The target is an acyl carrier protein from Myxococcota.

Target sequence: MTKEEIFEKIQSVLVDSFELDPSCVVPTAHLMDDLDLDSIDAIDLAVAIERETSLDISEEELRSLRIVQDAVDLIERRLAEA

Starting nanobody binder (numbered sequentially along the chain): QVQLQESGGGLVQAGGSLRLSCAASGNISNLRTMGWYRQAPGKEREFVASIKRNGRTKYADSVKGRFTISRDNAKNTVYLQMNSLKPEDTAVYYCAVIRLTGDSWLDEEEYWGQGTQVTVSS

Here is the predicted structure of the unmutated complex.
Amino acid sequence: MTKEEIFEKIQSVLVDSFELDPSCVVPTAHLMDDLDLDSIDAIDLAVAIERETSLDISEEELRSLRIVQDAVDLIERRLAEA
Amino acid sequence: QVQLQESGGGLVQAGGSLRLSCAASGNISNLRTMGWYRQAPGKEREFVASIKRNGRTKYADSVKGRFTISRDNAKNTVYLQMNSLKPEDTAVYYCAVIRLTGDSWLDEEEYWGQGTQVTVSS
């Protein structure tokens, strides 16, 4: 998958499952400060990613995410290693 | 530390209304999600409603259309307006708050109030 395709999937999850405004879900958006996501949302995002990609995202990996692009980059790396 | 003080509970007749309040005090910087849960005798604690800092709300199906959650960020207070109350709404209502404690979205602490009793008589 390309980075663009990965971003579109993440944006779709954030919009559809977290009811976020699509215009706010941009690569540079801060997960906590801009999107107002918390630890419950982090767990839910990890579950959604596993459903879409079969990747098992670790707590350490989730903890490292700060902006939307970080999640895109993580998934790209993990898919390349599979 | 965060202290949560619920108020507004009591006895009310079916069809009536109550407004619960929960004020957060102490280390109240970076309060994120605030919400309400309830536990009836002999039942498990259940989610009622939550509200995020930006105003996004979520409700349990059993209370949609009857309960309204709101918050005043300047006062760090969350409210639950309960209308059209039924005997089945009788429970202890608990306030819960998530506070951000670090740089990761996993760096959070969860705080709970002591609960306030709501009793709805027929």

All structures and binding outcomes here are predictions drawn from modeled complexes, not measurements.

## Step 1: Positions 53 and 56

The binder receives p.Arg53Ile and p.Arg56Asn in CDR2. In the starting design, the first reference, the Arg53 backbone hydrogen-bonds to target Asp36, while Arg56 grazes target Phe18, Glu19, Leu20 and Leu35.

The predicted interaction between the target and this variant suffers. The model cannot place the binder reliably, so there are no new contacts to interpret. Losing positive charge beside an acidic surface may contribute.

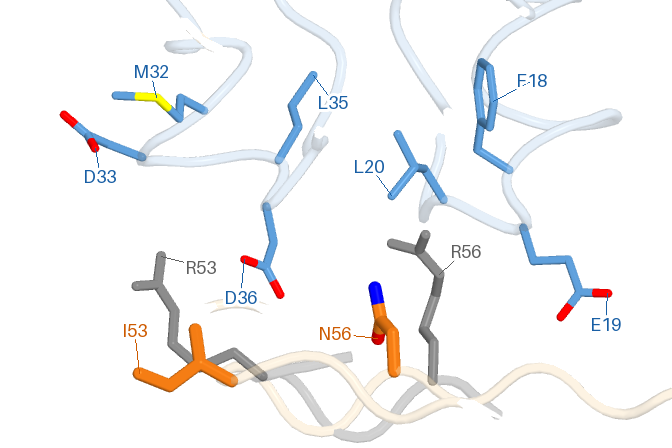
Substitutions p.Arg53Ile and p.Arg56Asn near target Phe18, Leu20 and Asp36, with old side chains gray, new ones orange and target residues blue. In every panel, a dashed line is a polar contact in that particular model; the discussion ignores those that don't recur across predictions.

## Step 2: Positions 32 and 103

This step pairs p.Arg32Asn in CDR1 with p.Asp103Thr in CDR3. Arg32 lies against target Met32, forms a salt bridge with Asp36 and hydrogen-bonds to the Leu37 backbone. The Asp103 backbone bonds to target Arg66.

The mutant looks like a setback in the prediction, again with no dependable pose. Asparagine lacks arginine's reach and charge, but either substitution could be responsible.

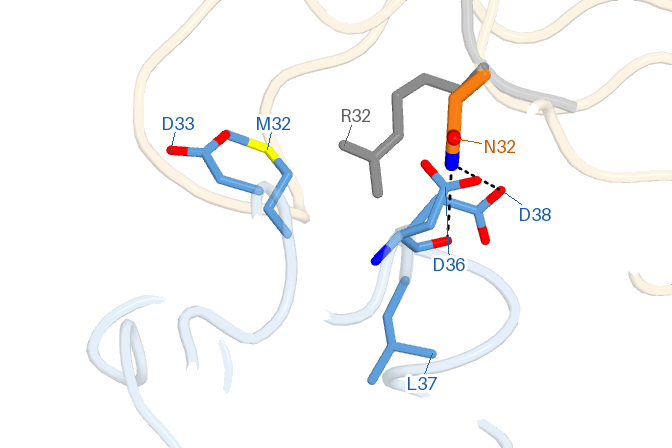
Substitution p.Arg32Asn near target Met32, Asp36 and Leu37.

## Step 3: Position 98

The substitution is p.Ile98Leu in CDR3, where isoleucine only brushes target Asp38 and Ile40.

Against the reference, the computed binding outcome is a large gain, and this variant becomes the reference. Leu98 settles against both residues, and binder Arg56 gains a bond to the target's Leu35 backbone. Leucine branches farther from the main chain than isoleucine, which probably puts its bulk within reach of the target.

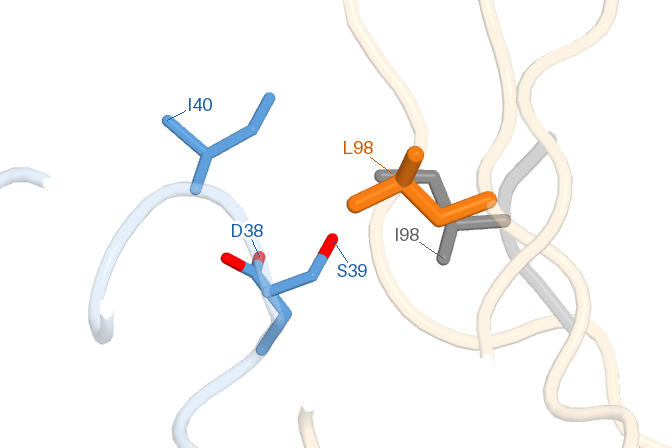
Substitution p.Ile98Leu beside target Asp38, Ser39 and Ile40.

## Step 4: Positions 54 and 108

Next come p.Asn54Leu in CDR2 and p.Glu108Thr in CDR3. Asn54 rests on target Asp36 and bonds to it through its own backbone. Glu108 bonds to the side chain and backbone of target Ser39, but sits near the like-charged Asp38.

The modeled interaction is essentially unaffected, and the reference stays. Leu54 preserves the Asp36 contacts, which do not require an amide side chain. Thr108 removes the charge conflict but gives up the bond to the Ser39 backbone, so the effects may cancel.

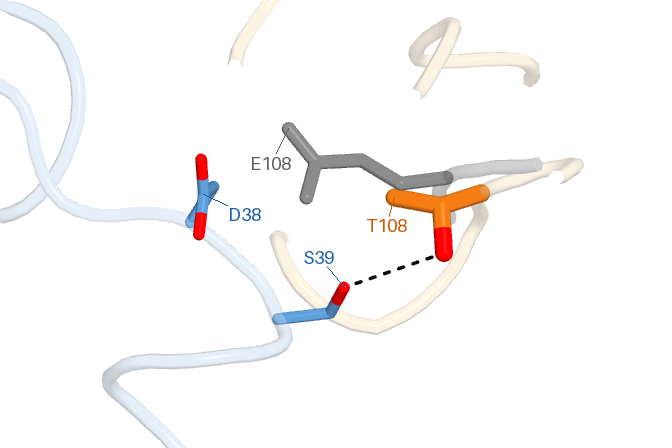
Substitution p.Glu108Thr beside target Asp38 and Ser39.

## Step 5: Positions 33 and 106

This variant carries p.Thr33Val in CDR1 and p.Leu106Met in CDR3. Thr33 hydrogen-bonds to target Asp38, and Leu106 nestles among target Ser39, Glu59, Leu62 and Arg63.

The mutant looks weaker in the model and is dropped. Met106 keeps the same neighbors, while Val33 touches Asp38 but has no hydroxyl to bond with it. That lost bond is a plausible cause, although methionine may share the blame.

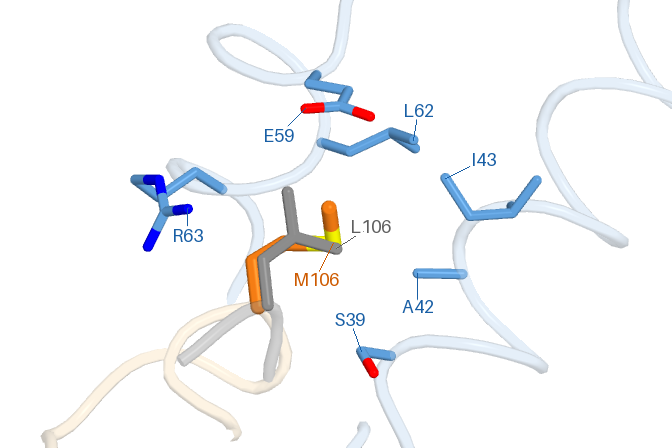
Substitution p.Leu106Met among target Ser39, Glu59, Leu62 and Arg63.

## Step 6: Positions 56 and 105

Here p.Arg56Trp accompanies p.Trp105Ile. Arg56 touches target Leu20 and bonds to the Leu35 backbone. Trp105, in CDR3, fills a hydrophobic pocket of target Leu31, Met32, Leu37, Ala42 and Leu65, and bonds to the backbones of Ser39 and Leu62.

The predicted outcome relative to the reference is a loss. Trp56 finds no lasting partner, and Ile105 loses both backbone bonds and no longer reaches Leu31 or Leu65. Isoleucine is probably too small for this pocket.

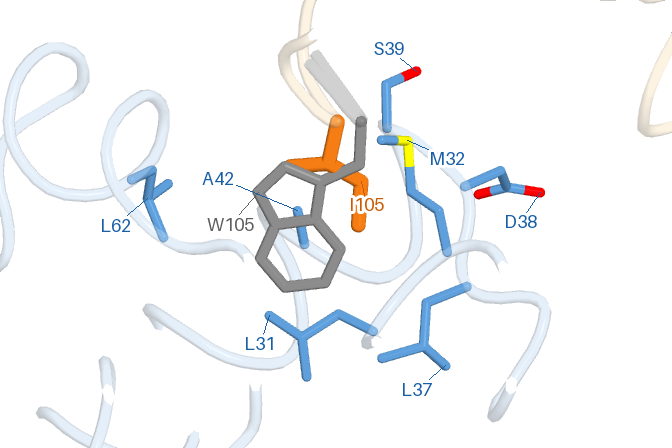
Substitution p.Trp105Ile near target Leu31, Met32, Leu37 and Ala42.

## Step 7: Positions 52 and 54

The substitutions are p.Lys52Ser and p.Asn54Ser in CDR2. Both old residues touch and hydrogen-bond to target Asp36, and Lys52 also forms salt bridges with Asp38 and Asp41.

The predicted interaction benefits, and both serines enter the reference. Each bonds to the Asp36 side chain, while binder Arg56 and Lys58 take over the pairing with target Asp41. Short hydroxyl groups seem to suit Asp36 when neighboring residues can supply the positive charge.

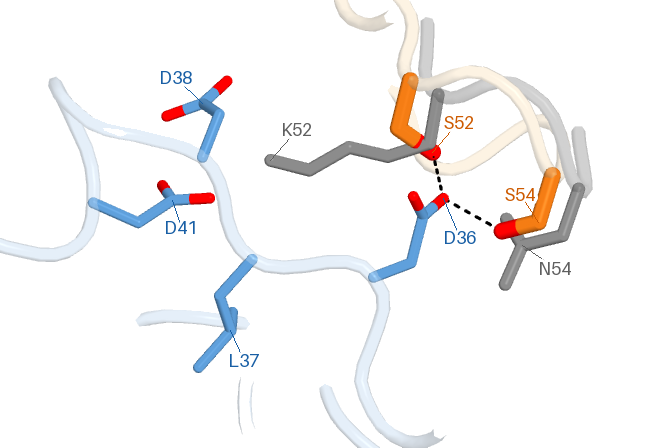
Substitutions p.Lys52Ser and p.Asn54Ser near target Asp36, Asp38 and Asp41.

## Step 8: Positions 104 and 105

This step combines p.Ser104Tyr and p.Trp105Tyr in CDR3. Ser104 bonds to the backbone of target Arg63, and Trp105 occupies the hydrophobic pocket.

The mutant looks far weaker in the prediction. Tyr104 lies against target Ser64 and Arg66, without serine's bond. Tyr105 stays in the pocket but bonds to the Asp38 and Leu65 backbones instead of Ser39 and Leu62. Binder Asp107 also loses its salt bridge to target Arg63, suggesting that the loop is displaced.

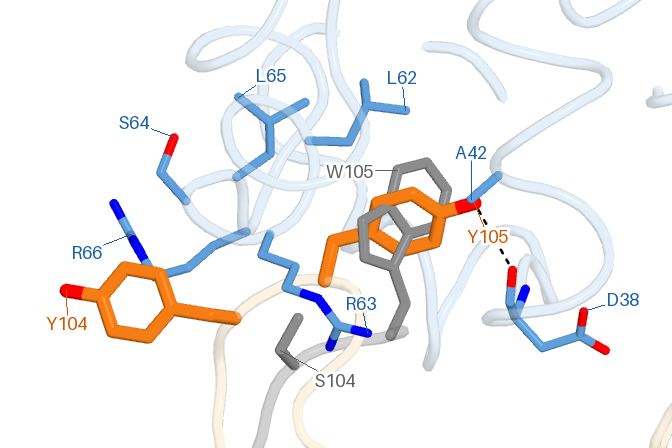
Substitutions p.Ser104Tyr and p.Trp105Tyr near target Asp38, Leu62, Arg63 and Arg66.

## Step 9: Positions 104 and 107

Now p.Ser104Asp joins p.Asp107Tyr in CDR3. Both old residues engage target Arg63, serine through a hydrogen bond to its backbone and aspartate through a salt bridge.

Compared with the reference, the modeled outcome is a large loss. The new residues merely rest against Arg63. Moving the negative charge to position 104 does not recreate the salt bridge, so placement appears to matter as much as charge.

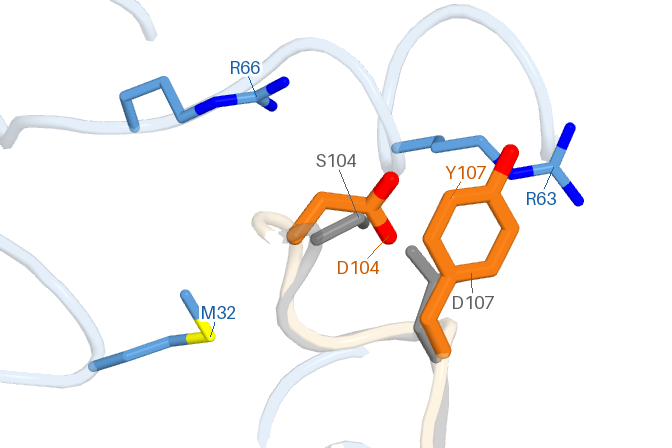
Substitutions p.Ser104Asp and p.Asp107Tyr near target Arg63 and Arg66.

## Step 10: Positions 54 and 106

The variant carries p.Ser54Asn and p.Leu106Tyr. Ser54 bonds to target Asp36 through both hydroxyl and backbone, and Leu106 contacts target Ser39, Leu62 and Arg63.

The computed interaction suffers greatly. Asn54 lacks the side-chain bond. Tyr106 extends to target Ala42 and Glu59, while the salt bridge from binder Asp107 to target Arg63 disappears. The ring may crowd the site, though its effect is not isolated here.

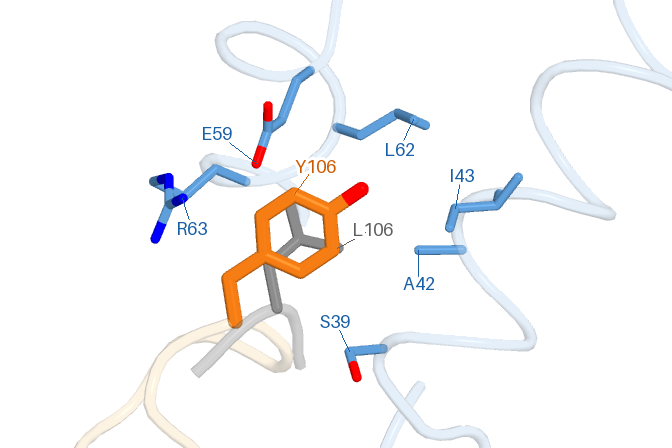
Substitution p.Leu106Tyr among target Ser39, Ala42, Glu59, Leu62 and Arg63.

## Step 11: Position 98

The substitution p.Leu98Ile restores the starting residue where leucine lies against target Asp38 and Ile40.

The mutant looks like a long step backward in the model. Ile98 only skims Ile40. This mirrors step 3 with a different CDR2, strengthening the inference that side-chain shape matters here.

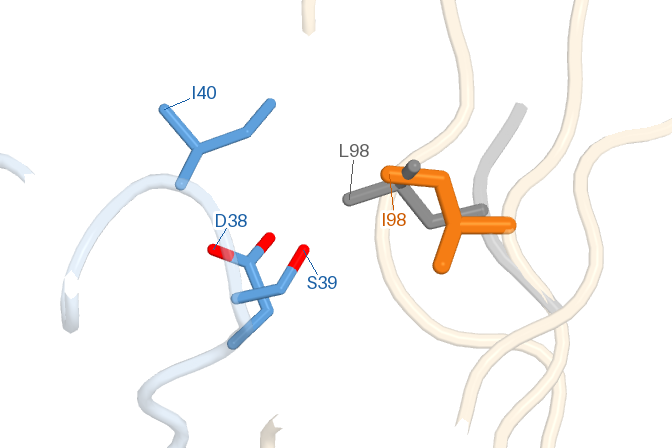
Substitution p.Leu98Ile beside target Asp38, Ser39 and Ile40.

## Step 12: Positions 53 and 54

This step introduces p.Arg53Lys and p.Ser54Leu. Arg53 makes only glancing contact with target Asp36, whereas Ser54 rests on it and bonds through hydroxyl and backbone.

The predicted outcome against the reference is a gain, and both substitutions are carried forward. Lys53 remains peripheral, and Leu54 keeps the packing and backbone bond but loses the hydroxyl bond. The contacts do not explain the improvement, and neither substitution can be credited alone.

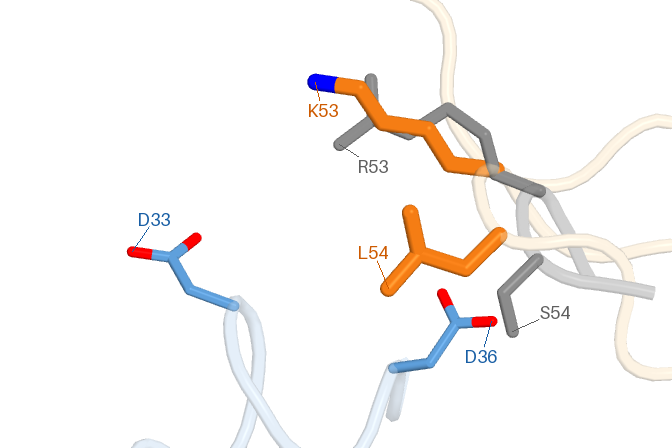
Substitutions p.Arg53Lys and p.Ser54Leu near target Asp33 and Asp36.

## Step 13: Positions 103 and 106

Here p.Asp103Ser is paired with p.Leu106Phe. Asp103 grazes target Met32 and Arg66, and Leu106 sits against target Ser39, Leu62 and Arg63.

The modeled interaction suffers badly. Ser103 gains a bond to Arg66, and Phe106 additionally reaches target Ala42, Ile43 and Glu59. However, binder Trp105 loses touch with target Leu45 and Leu62, so the ring may be unseating its neighbor.

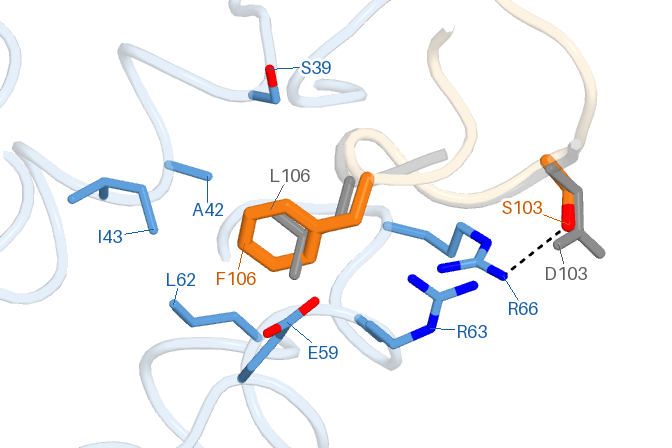
Substitutions p.Asp103Ser and p.Leu106Phe near target Ile43, Leu62, Arg63 and Arg66.

## Step 14: Positions 103 and 108

The substitutions are p.Asp103Thr and p.Glu108Phe. Asp103 is marginal to target Met32 and Arg66, while Glu108 touches target Asp38 and hydrogen-bonds to Ser39.

The mutant looks less favorable in the prediction and is set aside. Thr103 is equally marginal, and Phe108 touches Ser39 without bonding to it. Since the variant with Thr108 kept a bond to Ser39 and held level, a polar side chain probably helps here.

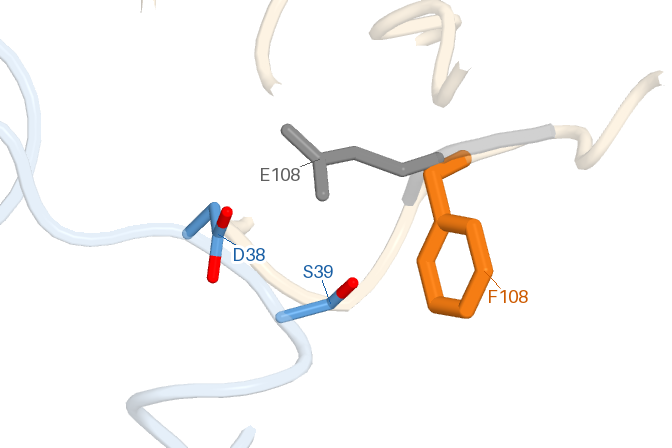
Substitution p.Glu108Phe beside target Asp38 and Ser39.

## Step 15: Position 32

The substitution p.Arg32Tyr replaces a CDR1 residue that lies on target Met32 and bonds to the Leu37 backbone.

Relative to the reference, the computed outcome is a loss. Tyr32 contacts target Met32, Leu37 and Asp38 and adds a bond to the Met32 backbone. Yet binder Leu98 leaves target Asp38, and binder Trp105 and Glu108 lose their bonds to the target's Ser39 backbone. The local gains apparently come at CDR3's expense, and a positive charge is lost too.

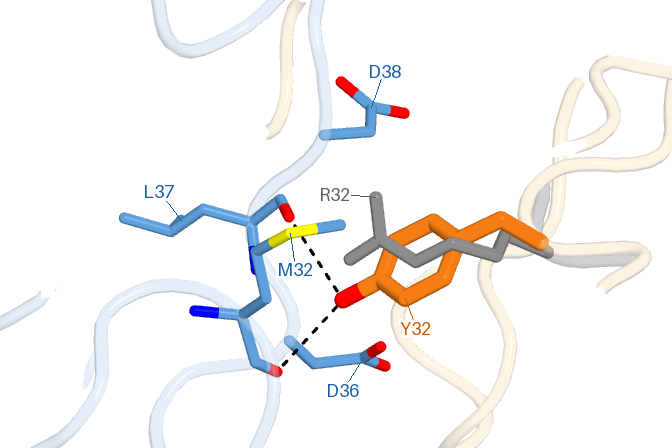
Substitution p.Arg32Tyr near target Met32, Asp36, Leu37 and Asp38.

## Step 16: Position 106

Now p.Leu106Phe stands alone, replacing the leucine that meets target Ser39, Leu62 and Arg63.

The predicted interaction suffers severely. Phe106 again spreads to target Ala42, Ile43 and Glu59, while binder Trp105 loses target Leu45 and its backbone bond with Ser39. Phenylalanine alone is thus enough for a large loss, probably by disturbing the tryptophan's fit.

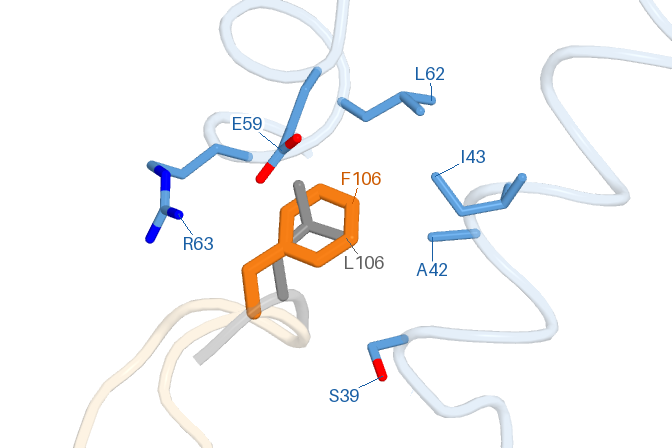
Substitution p.Leu106Phe among target Ser39, Ala42, Ile43, Leu62 and Arg63.

## Step 17: Position 104

The single substitution p.Ser104Tyr replaces a serine that touches target Arg63 and bonds to its backbone.

The mutant looks much weaker in the model. Tyr104 trades that bond for one to target Arg66, and binder Trp105 withdraws from target Leu45 and Leu62. Together with steps 8 and 9, this suggests that serine's small size and its bond help seat the loop.

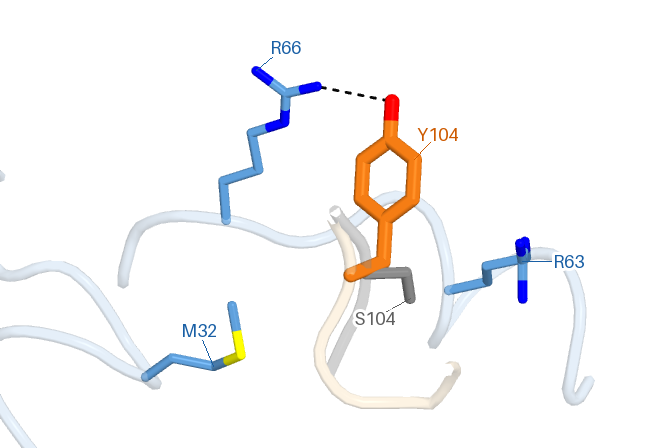
Substitution p.Ser104Tyr near target Met32, Arg63 and Arg66.

## Step 18: Positions 53 and 106

This variant combines p.Lys53Arg and p.Leu106Tyr. Lys53 brushes target Asp36, and Leu106 contacts target Ser39, Leu62 and Arg63.

The predicted outcome against the reference is a large loss. Arg53 bonds to the target's Asp33 backbone. Tyr106 gains target Ala42 and Glu59 but leaves Ser39, and binder Trp105 loses its packing against target Leu62. The ring is the likelier cause, since every variant with an aromatic residue here fares poorly.

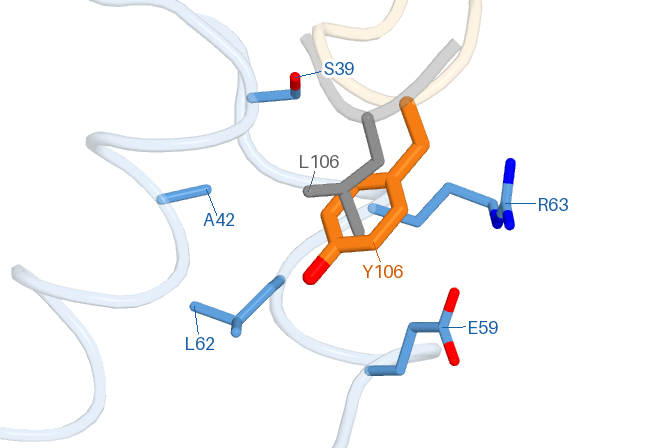
Substitution p.Leu106Tyr among target Ser39, Ala42, Glu59, Leu62 and Arg63.

## What the target favors

The best design is the reference from step 12, which differs from the start by p.Lys52Ser, p.Arg53Lys, p.Asn54Leu and p.Ile98Leu. It is predicted to bind far better than the start, and its interface is modeled with confidence.

Final sequence: QVQLQESGGGLVQAGGSLRLSCAASGNISNLRTMGWYRQAPGKEREFVASISKLGRTKYADSVKGRFTISRDNAKNTVYLQMNSLKPEDTAVYYCAVLRLTGDSWLDEEEYWGQGTQVTVSS

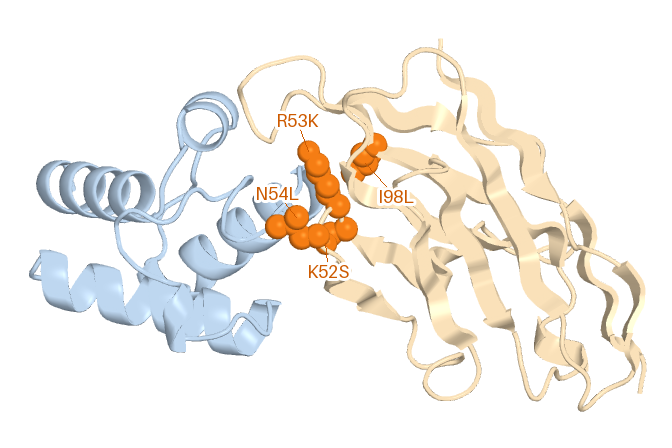
The final complex, with the target pale blue, the binder pale orange and side chains that differ from the start as orange spheres.

The predictions favor an interface centered on CDR3. Binder Trp105 fills the target's hydrophobic pocket, flanked by a small, hydrogen-bonding Ser104 and a nonaromatic Leu106. Binder Asp107 pairs with target Arg63, and a polar residue at binder position 108 bonds to target Ser39. The clearest single gain comes from leucine rather than isoleucine at binder position 98, against target Asp38 and Ile40.

Along the target's acidic stretch, the predictions favor hydrogen-bond donors and well-placed positive charge. Binder Arg32, Thr33 and Ser52 bond to the target's Leu37 backbone, Asp38 and Asp36, respectively, while binder Arg56 and Lys58 pair with target Asp41. Binder position 54 bonds through its backbone and tolerates varied side chains.

The predictions disfavor aromatic rings at binder positions 32, 104 and 106 and, less certainly, replacing Trp105 or removing the polar groups at 33, 107 and 108. Extra contacts made by a bulkier residue tend not to pay when they loosen CDR3's hold on the target.